# Side-chain preferences of a minibinder against an Acidithiobacillus heavy metal-binding domain

The surface covered by the binder consisted of an exposed β-strand edge, a largely hydrophobic sheet face beside it, and a border of charged residues. It belonged to a heavy metal-binding domain-containing protein from Acidithiobacillus, of which the sequence used here may represent a single domain.

Target sequence: MRSEPVEAQKIPLSTTDSIQESPNTQIITVMNRAYYGECFSRQPDDTLDMLQEKARTLGAKAVIGVRLVPMVDERGIRVMMAYGTVICLED

Starting minibinder, 68 residues: SYNISFYITFKSGIKERLLFSMLMNDDDEPLTPERIENIRKKLLFVVLELLGNVTEKDVKSYDIEIEN

Predicted structure:
């Protein structure tokens, strides 16, 4: 039995670049710092989940130009950054 | 969660302000000067990638302002 009736609130994410300078352009970024004992293999998915949740709280219809960038912070802790441009369609 | 204003001035004299909404999974950690400098550098990388037609050598100055 599939559980289809419960639909997750998912904001579409796209890696397509379509950047236009606009006063309404808002960039979201998330930084997912891995703490000791966390599973590093899930870090990319967890980081994208953070981006989707942030986009949802902003009322976004979509996030375009999504990038994932692995890095380390100033203390040598693994960090994954995700960022993208929020699309809000008001009409 | 932080609202960050990113200010950049290019050597051409063009000025831009970009607005970031940033979420970190360690918001209860202090924003030390070292963390702030790391954020500033990472956001410069993002800005240059988003604009696409500029590189770091085109930049005269940049800074951030973290807001409540």
């Amino acid at each position: 039995m599939r559980s289809e009736p419960v639909e997750a609130q998912k904001i579409p994410l796209s890696t397509t670049d379509s950047i236009q300078e606009s006063p309404n352009t808002q960039i979201i970024t998330v930084m997912n710092r891995a703490y000791y004992g966390e599973c590093f293999s899930r870090q990319p998915d967890d980081t994208l989940d953070m981006l989707q949740e942030k986009a949802r709280t902003l009322g976004a219809k979509a996030v375009i130009g999504v990038r994932l960038v692995p890095m380390v912070d100033e203390r040598g802790i693994r960090v994954m950054m995700a960022y993208g441009t929020v699309i809000c369609l008001e009409d | 969660s932080y609202n960050i204003s990113f200010y950049i001035t290019f050597k051409s004299g063009i000025k831009e302000r970009l607005l970031f909404s940033m979420l970190m999974n360690d918001d209860d950690e202090p924003l030390t000067p070292e963390r702030i400098e790391n954020i500033r550098k990472k956001l410069l990388f993002v800005v240059l990638e988003l604009l696409g037609n500029v590189t770091e050598k085109d930049v005269k100055s940049y800074d951030i302002e973290i807001e409540n």

In the starting complex, the binder's second strand paired with the target strand carrying Ile27, Thr29 and Met31. The following binder loop passed the target's Arg33, and the binder's first helix lay across the target's Val69, Met71, Met81 and Tyr83, reaching Glu74 near one end. Each variant was made from the running best and compared with it. All structures and outcomes came from computational prediction, and none was measured in an experiment.

## 1. L18K

The substitution L18K, in the binder's second strand, came out far ahead of the starting design in the prediction. Leu18 had rested against the target's Ile27. Lysine kept that contact and added a salt bridge to the target's Glu21. Its long aliphatic stem and charged tip probably suited a site where a hydrophobic residue lay near an acidic one. L18K was carried forward.

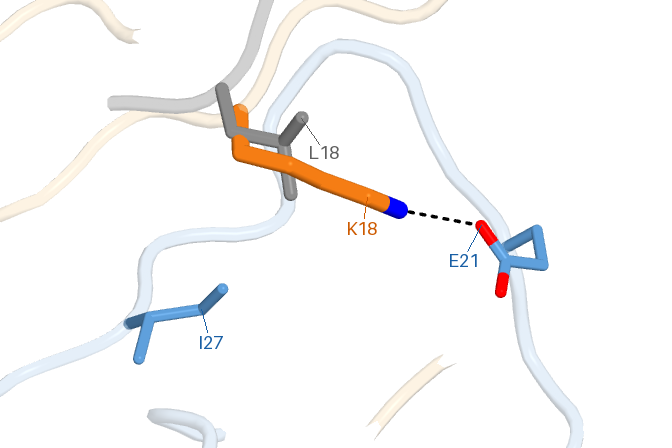
L18K with the target's Glu21 and Ile27, showing the old side chain in gray, the new one in orange and target residues in blue. Here and below, any dashes link polar atoms that lie close in one sampled model; the discussion ignores those that don't recur across predictions.

## 2. V46M

With V46M, in the binder's first helix, predicted binding was much weaker. Val46 had sat against the target's Met81 and Tyr83, but the variant could not be placed reliably on the target, so its contacts were unknown. One possibility is that the longer methionine did not fit where the helix approached the sheet. Valine was retained.

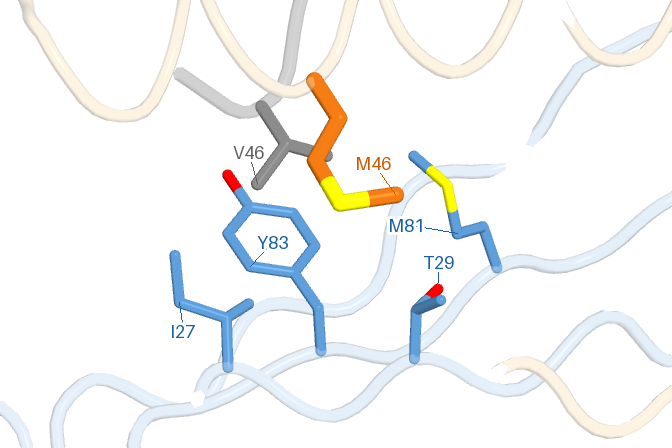
V46M with the target's Ile27, Thr29, Met81 and Tyr83.

## 3. N38R

The calculation strongly disfavored N38R, earlier in the same helix. Asn38 had touched the target's Glu74, and arginine added a salt bridge to that residue, but it also brought positive charge close to the target's Arg75. The binder's Lys42 meanwhile lost a hydrogen bond to the backbone of the target's Val72. These costs may have outweighed the new ion pair, and the variant was dropped.

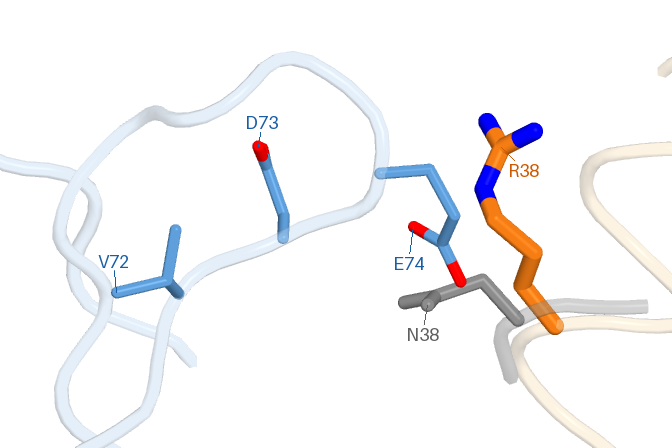
N38R beside the target's Val72, Asp73 and Glu74.

## 4. N38S

N38S left predicted binding essentially unchanged. Serine lay against the target's Glu74 as asparagine had, which suggested that the amide offered little that a smaller polar group could not. The running best kept Asn38.

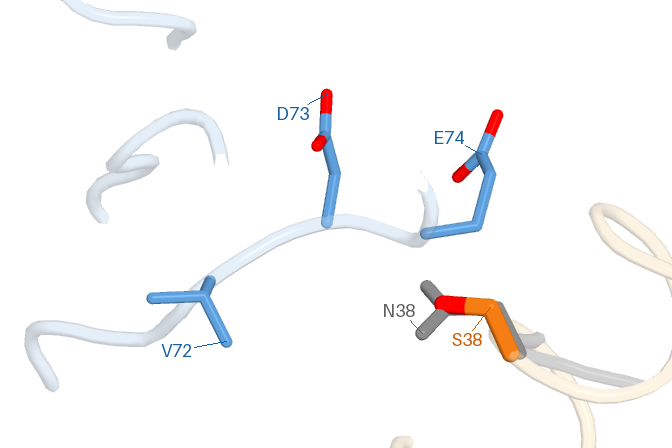
N38S with the target segment from Val72 to Glu74.

## 5. N38F

N38F was favored by the calculation and joined L18K in the running best. Whereas asparagine had contacted the target's Glu74, the ring settled against its Met31, Met71 and Asp73. Flexible methionine side chains pack well around aromatic rings, so reaching this patch was the likely benefit. Polar contacts also shifted: the binder's Arg35 gained a salt bridge to the target's Glu74, while the binder's Glu29 and Lys42 lost their respective links to the target's Arg33 and Val72.

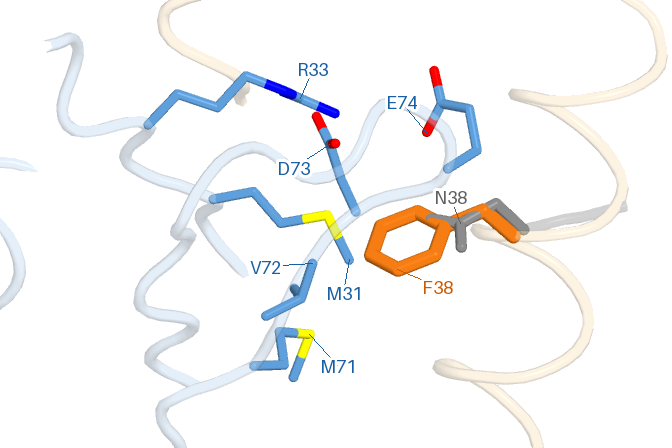
N38F among the target's Met31, Arg33 and Met71 to Glu74.

## 6. S21A

S21A, in the binder's pairing strand, came out level with the running best and was not adopted. Alanine gave up the hydrogen bond from Ser21 to the target's Lys54 but preserved the backbone bonds to the target's Ile27 and Thr29. The hydroxyl therefore seemed dispensable while the strands remained paired.

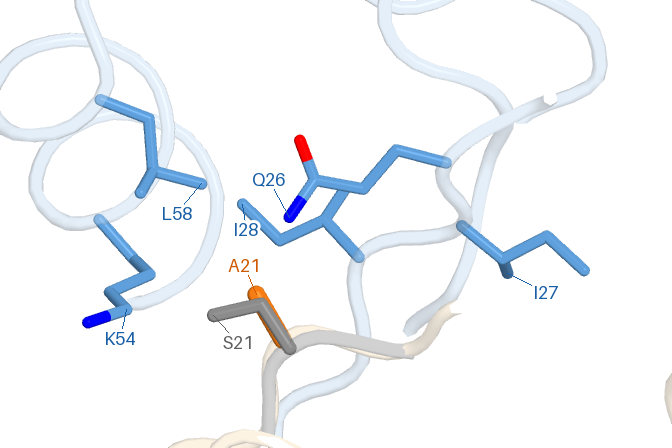
S21A with the target's Gln26, Ile27, Ile28, Lys54 and Leu58.

## 7. E29Y

The calculation was indifferent to E29Y, in the loop preceding the binder's first helix. Glu29 had both lain against the target's Arg75 and formed a salt bridge with it, whereas tyrosine kept only the packing. Either the ion pair was worth little or the ring compensated for it. Glu29 stayed.

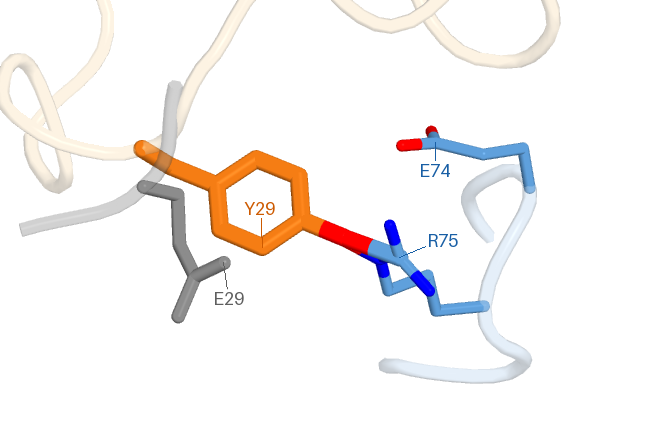
E29Y near the target's Glu74 and Arg75.

## 8. F45L

Predicted binding was about the same with the helix substitution F45L. Phe45 had covered the target's Val69 and Met81, while leucine found no consistent partner. New contacts from the binder's Asp26 and Phe38 to the target's Tyr35 and Val72, respectively, may have offset the loss, or the ring may have contributed little. The substitution was not kept.

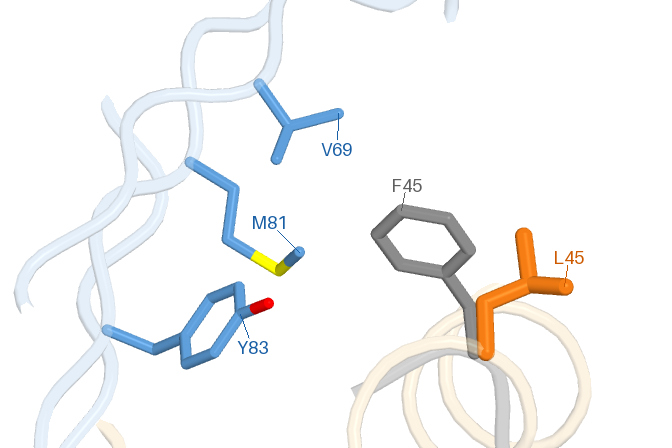
F45L with the target's Val69, Met81 and Tyr83.

## 9. F20R

F20R, in the binder's second strand, fell far behind in the prediction. Phe20 had packed against the target's Ile27. Arg20 instead made a backbone hydrogen bond to that residue, and the binder's Leu19 and Ser21 lost their backbone bonds to the target strand. Placing a charge at this hydrophobic position apparently disturbed the strand pairing itself. Phe20 remained.

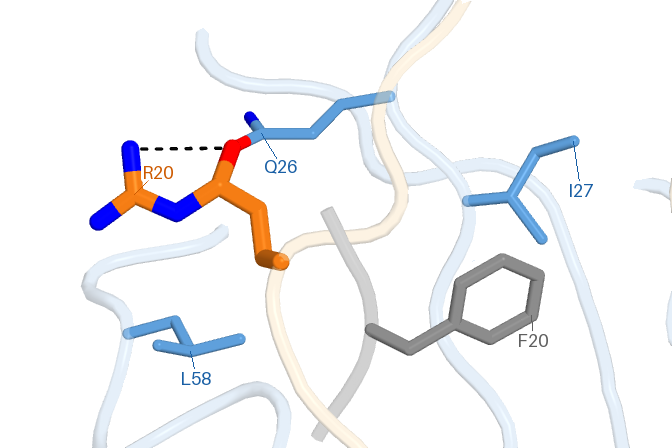
F20R with the target's Gln26, Ile27 and Leu58, the old binder being laid onto the new pose.

## 10. R35L

R35L, near the start of the binder's first helix, weakened predicted binding and was set aside. Arg35 had formed a salt bridge with the target's Glu74, although it lay near the target's positive Arg33 and Arg75. Leucine only grazed Arg33 and Glu74, and the binder's Glu29 and Glu34 lost their packing against the target's Arg75 and Glu74. Holding this loop seemed to matter more than relieving charge repulsion.

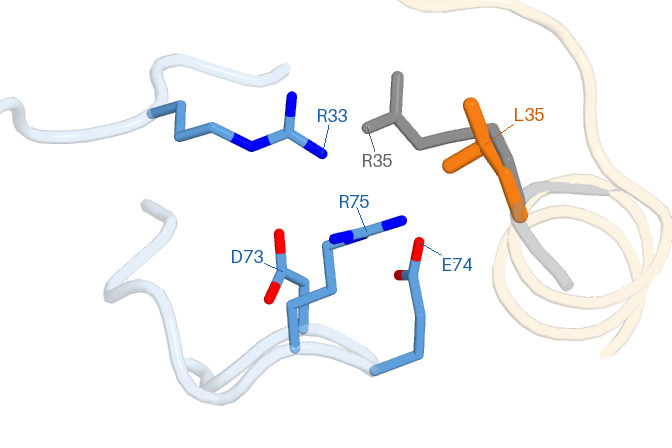
R35L among the target's Arg33, Asp73, Glu74 and Arg75.

## 11. E29I

The loop substitution E29I made no appreciable difference to the prediction and was not carried forward. Isoleucine lost the salt bridge to the target's Arg75 and scarcely reached that residue, while the binder's Arg35 gained a bridge to the target's Asp73. As with tyrosine, the result suggested that binder position 29 did not require an acid.

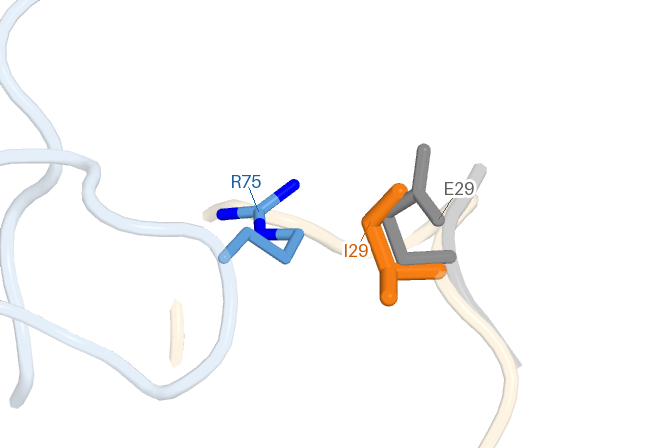
E29I beside the target's Arg75.

## 12. F38V and V46W

Together, the helix substitutions F38V and V46W were heavily disfavored by the calculation. No dependable binding arrangement emerged. Valine might have failed to reach the target's Met31 and Met71, which Phe38 had covered, and tryptophan might have crowded the target's Met81 and Tyr83. Crowding would agree with the V46M result, but the two effects could not be separated, and neither substitution was kept.

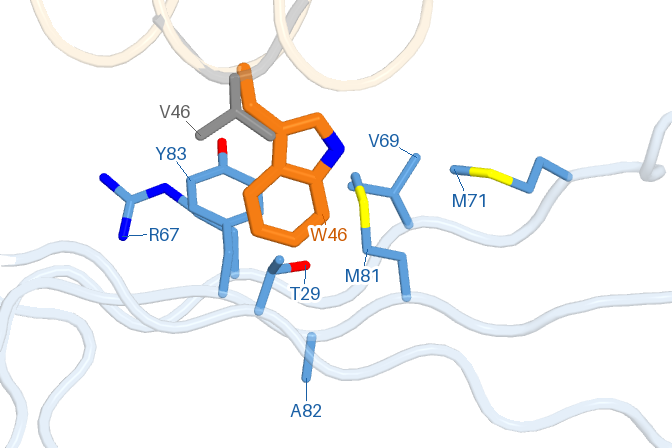
V46W laid onto the earlier design's pose, with target residues including Thr29, Val69, Met71, Met81 and Tyr83.

## 13. E49L

E49L, toward the end of the binder's first helix, came out behind in the prediction. Glutamate and leucine each made only glancing contact with the target's Tyr83, and the one other change was that the binder's distant Glu29 stopped packing against the target's Arg75. The contacts offered no clear explanation. Glu49 was retained.

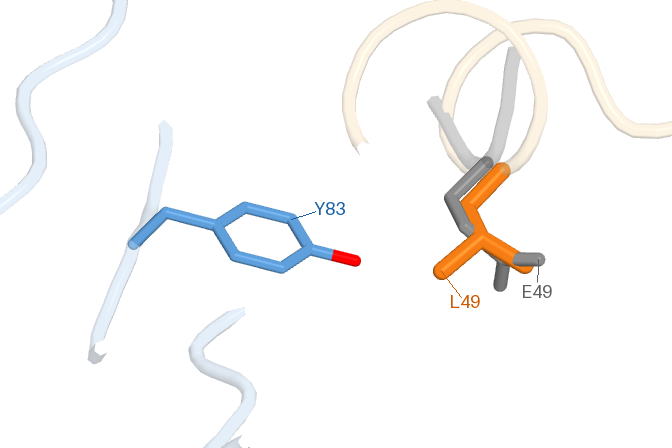
E49L next to the target's Tyr83.

## 14. F20Y

Predicted binding was weaker with F20Y, so phenylalanine stayed in the binder's strand. Both rings lay against the target's Ile27, leaving the difference unexplained by contacts alone. A cost for partly burying the hydroxyl is plausible and would fit the larger penalty seen with charged arginine.

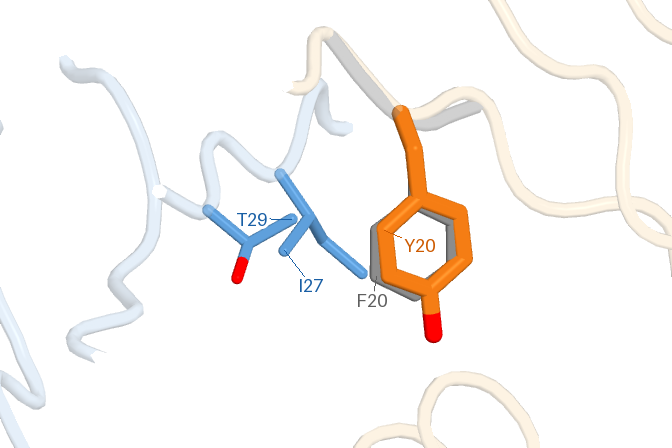
F20Y with the target's Ile27 and Thr29.

## 15. N25D

N25D, just beyond the binder's second strand, was neither favored nor disfavored by the calculation. Aspartate preserved hydrogen bonds to the backbone of the target's Met31 and Arg33, along with packing against its Asn32, Arg33 and Met50. Only the hydrogen bond to Asn32 disappeared, apparently at little cost. The running best was unchanged.

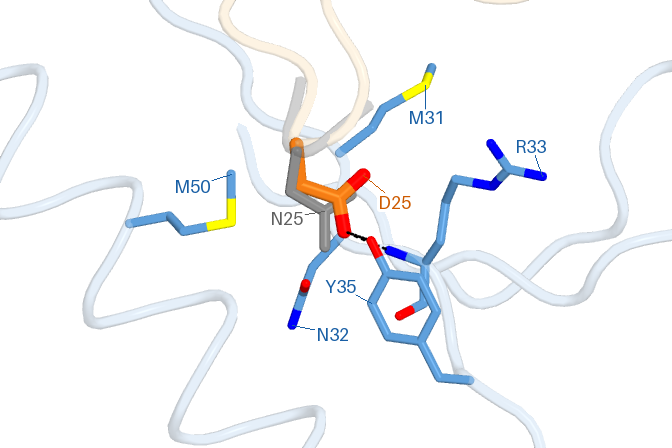
N25D among the target's Met31, Asn32, Arg33, Tyr35 and Met50.

## 16. N25S and K42Y

The combination of N25S in the loop and K42Y in the helix came out ahead in the prediction, and both were carried forward. Ser25 kept the bonds to the backbone of the target's Met31 and Arg33, lost contact with its Asn32, and gained a backbone hydrogen bond to its Tyr35.

Lys42 had lain against the target's Met31 and Met71. Tyr42 packed against the target's Thr29, Met71 and Met81 and hydrogen-bonded to Thr29. A ring with a polar tip seemed well matched to methionines bordering a threonine, although neither substitution was tested alone and the gain belonged to the pair.

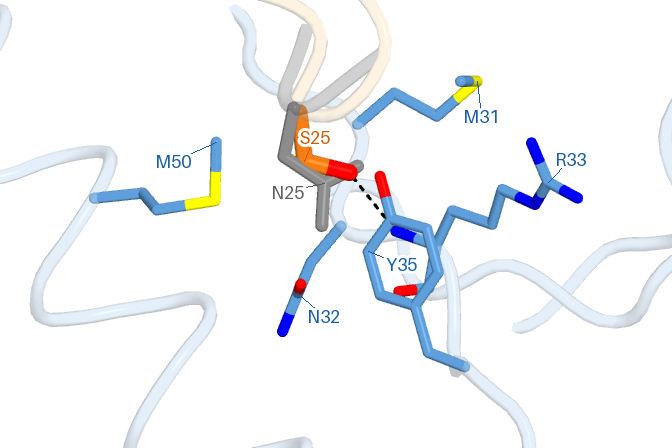
N25S with the target's Met31, Asn32, Arg33, Tyr35 and Met50.

## 17. E29K

The charge reversal E29K was on a par with the running best in the prediction. Glu29 had by then formed salt bridges with the target's Arg33 and Arg75, whereas lysine made no persistent contact with the target. Exposed ion pairs compete with water and often yield little net energy, which could explain this position's tolerance. Glutamate was left in place.

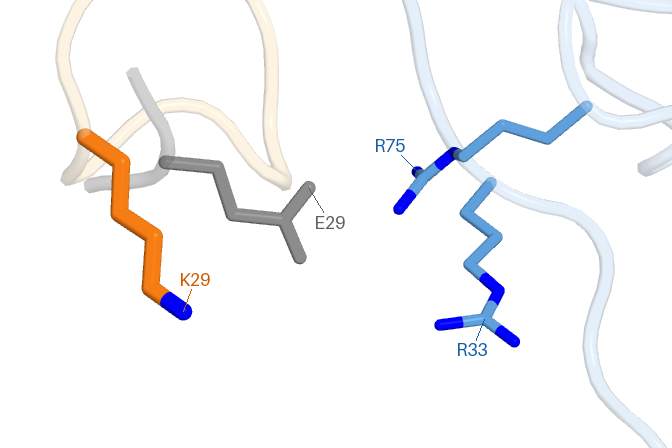
E29K with the target's Arg33 and Arg75.

## 18. L23V and F38N

Predicted binding was far weaker when the strand substitution L23V was combined with the helix reversion F38N. Val23 maintained the backbone pairing but contacted the target's Val30 and Lys54 instead of Met50. Asn38 exchanged the ring's contacts with the target's Met31, Met71, Asp73 and Met81 for a hydrogen bond to Glu74. Given the earlier N38F result, losing the ring probably contributed, while the share due to L23V remained unknown. Both were discarded.

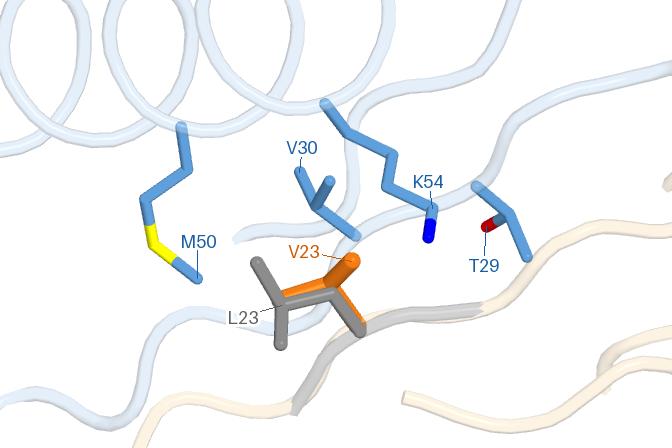
L23V among the target's Thr29, Val30, Met50 and Lys54.

## 19. S21A and Y42F

The calculation disfavored S21A in the strand combined with Y42F in the helix, and neither was adopted. Ala21 stayed paired with the target strand but lost the hydrogen bond to the target's Lys54. Phe42 kept the packing of tyrosine but could not hydrogen-bond to the target's Thr29. Because S21A alone had been neutral, the tyrosine hydroxyl was the likelier cause, though that comparison came from an earlier running best.

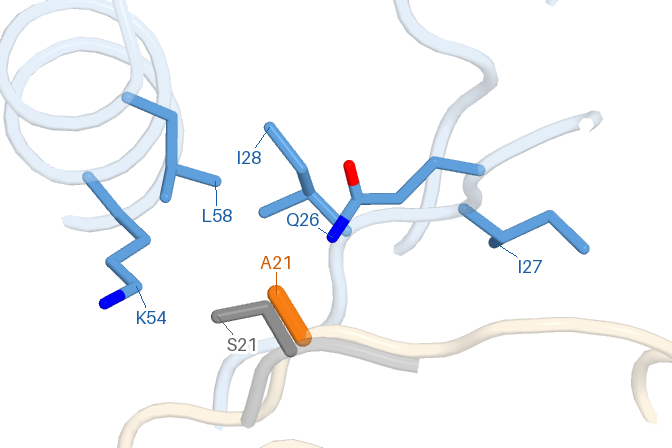
S21A beside the target's Gln26, Ile27, Ile28, Lys54 and Leu58.

## The best design and what the predictions favored

The best design overall was variant 16, which carried L18K, N25S, N38F and K42Y. It came out far ahead of the starting design, with a confidently predicted interface.

Final sequence: SYNISFYITFKSGIKERKLFSMLMSDDDEPLTPERIEFIRKYLLFVVLELLGNVTEKDVKSYDIEIEN

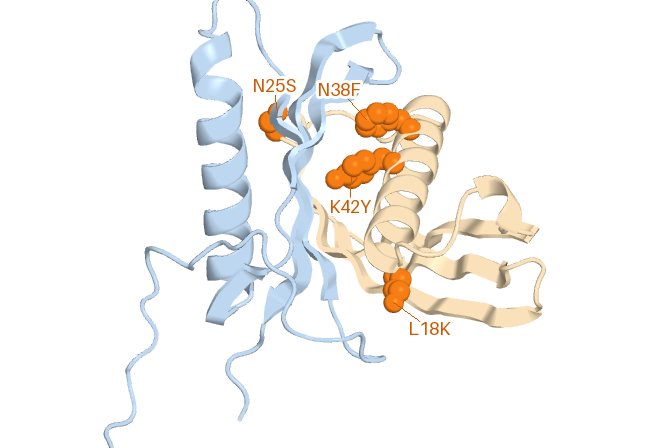
The whole final complex, with the target in pale blue, the binder in pale orange and side chains that differ from the start as orange spheres.

The predictions favored a binder that paired its backbone, through residues 19, 21, 23 and 25, with the target's Ile27, Thr29 and Met31. Along that strand they preferred nonpolar phenylalanine at position 20 and lysine over leucine at 18, although the lysine's salt bridge was not evident in the final complex. Leu23 lay against the target's Met50 but was never varied alone.

On the binder's helix, the predictions favored phenylalanine at 38 against the target's methionines, and tyrosine at 42, introduced together with Ser25, bonding to the target's Thr29. They also preferred compact valine at 46 beside the target's Tyr83, arginine at 35 facing the target's Asp73 and Glu74, and, for unclear reasons, glutamate at 49. Binder positions 21, 25, 29 and 45 tolerated the single substitutions tried.

The changes to avoid, according to the calculation, were polar or charged groups at 20, larger side chains at 46, loss of the charge at 35, and arginine at 38, where a new salt bridge came with a like charge nearby.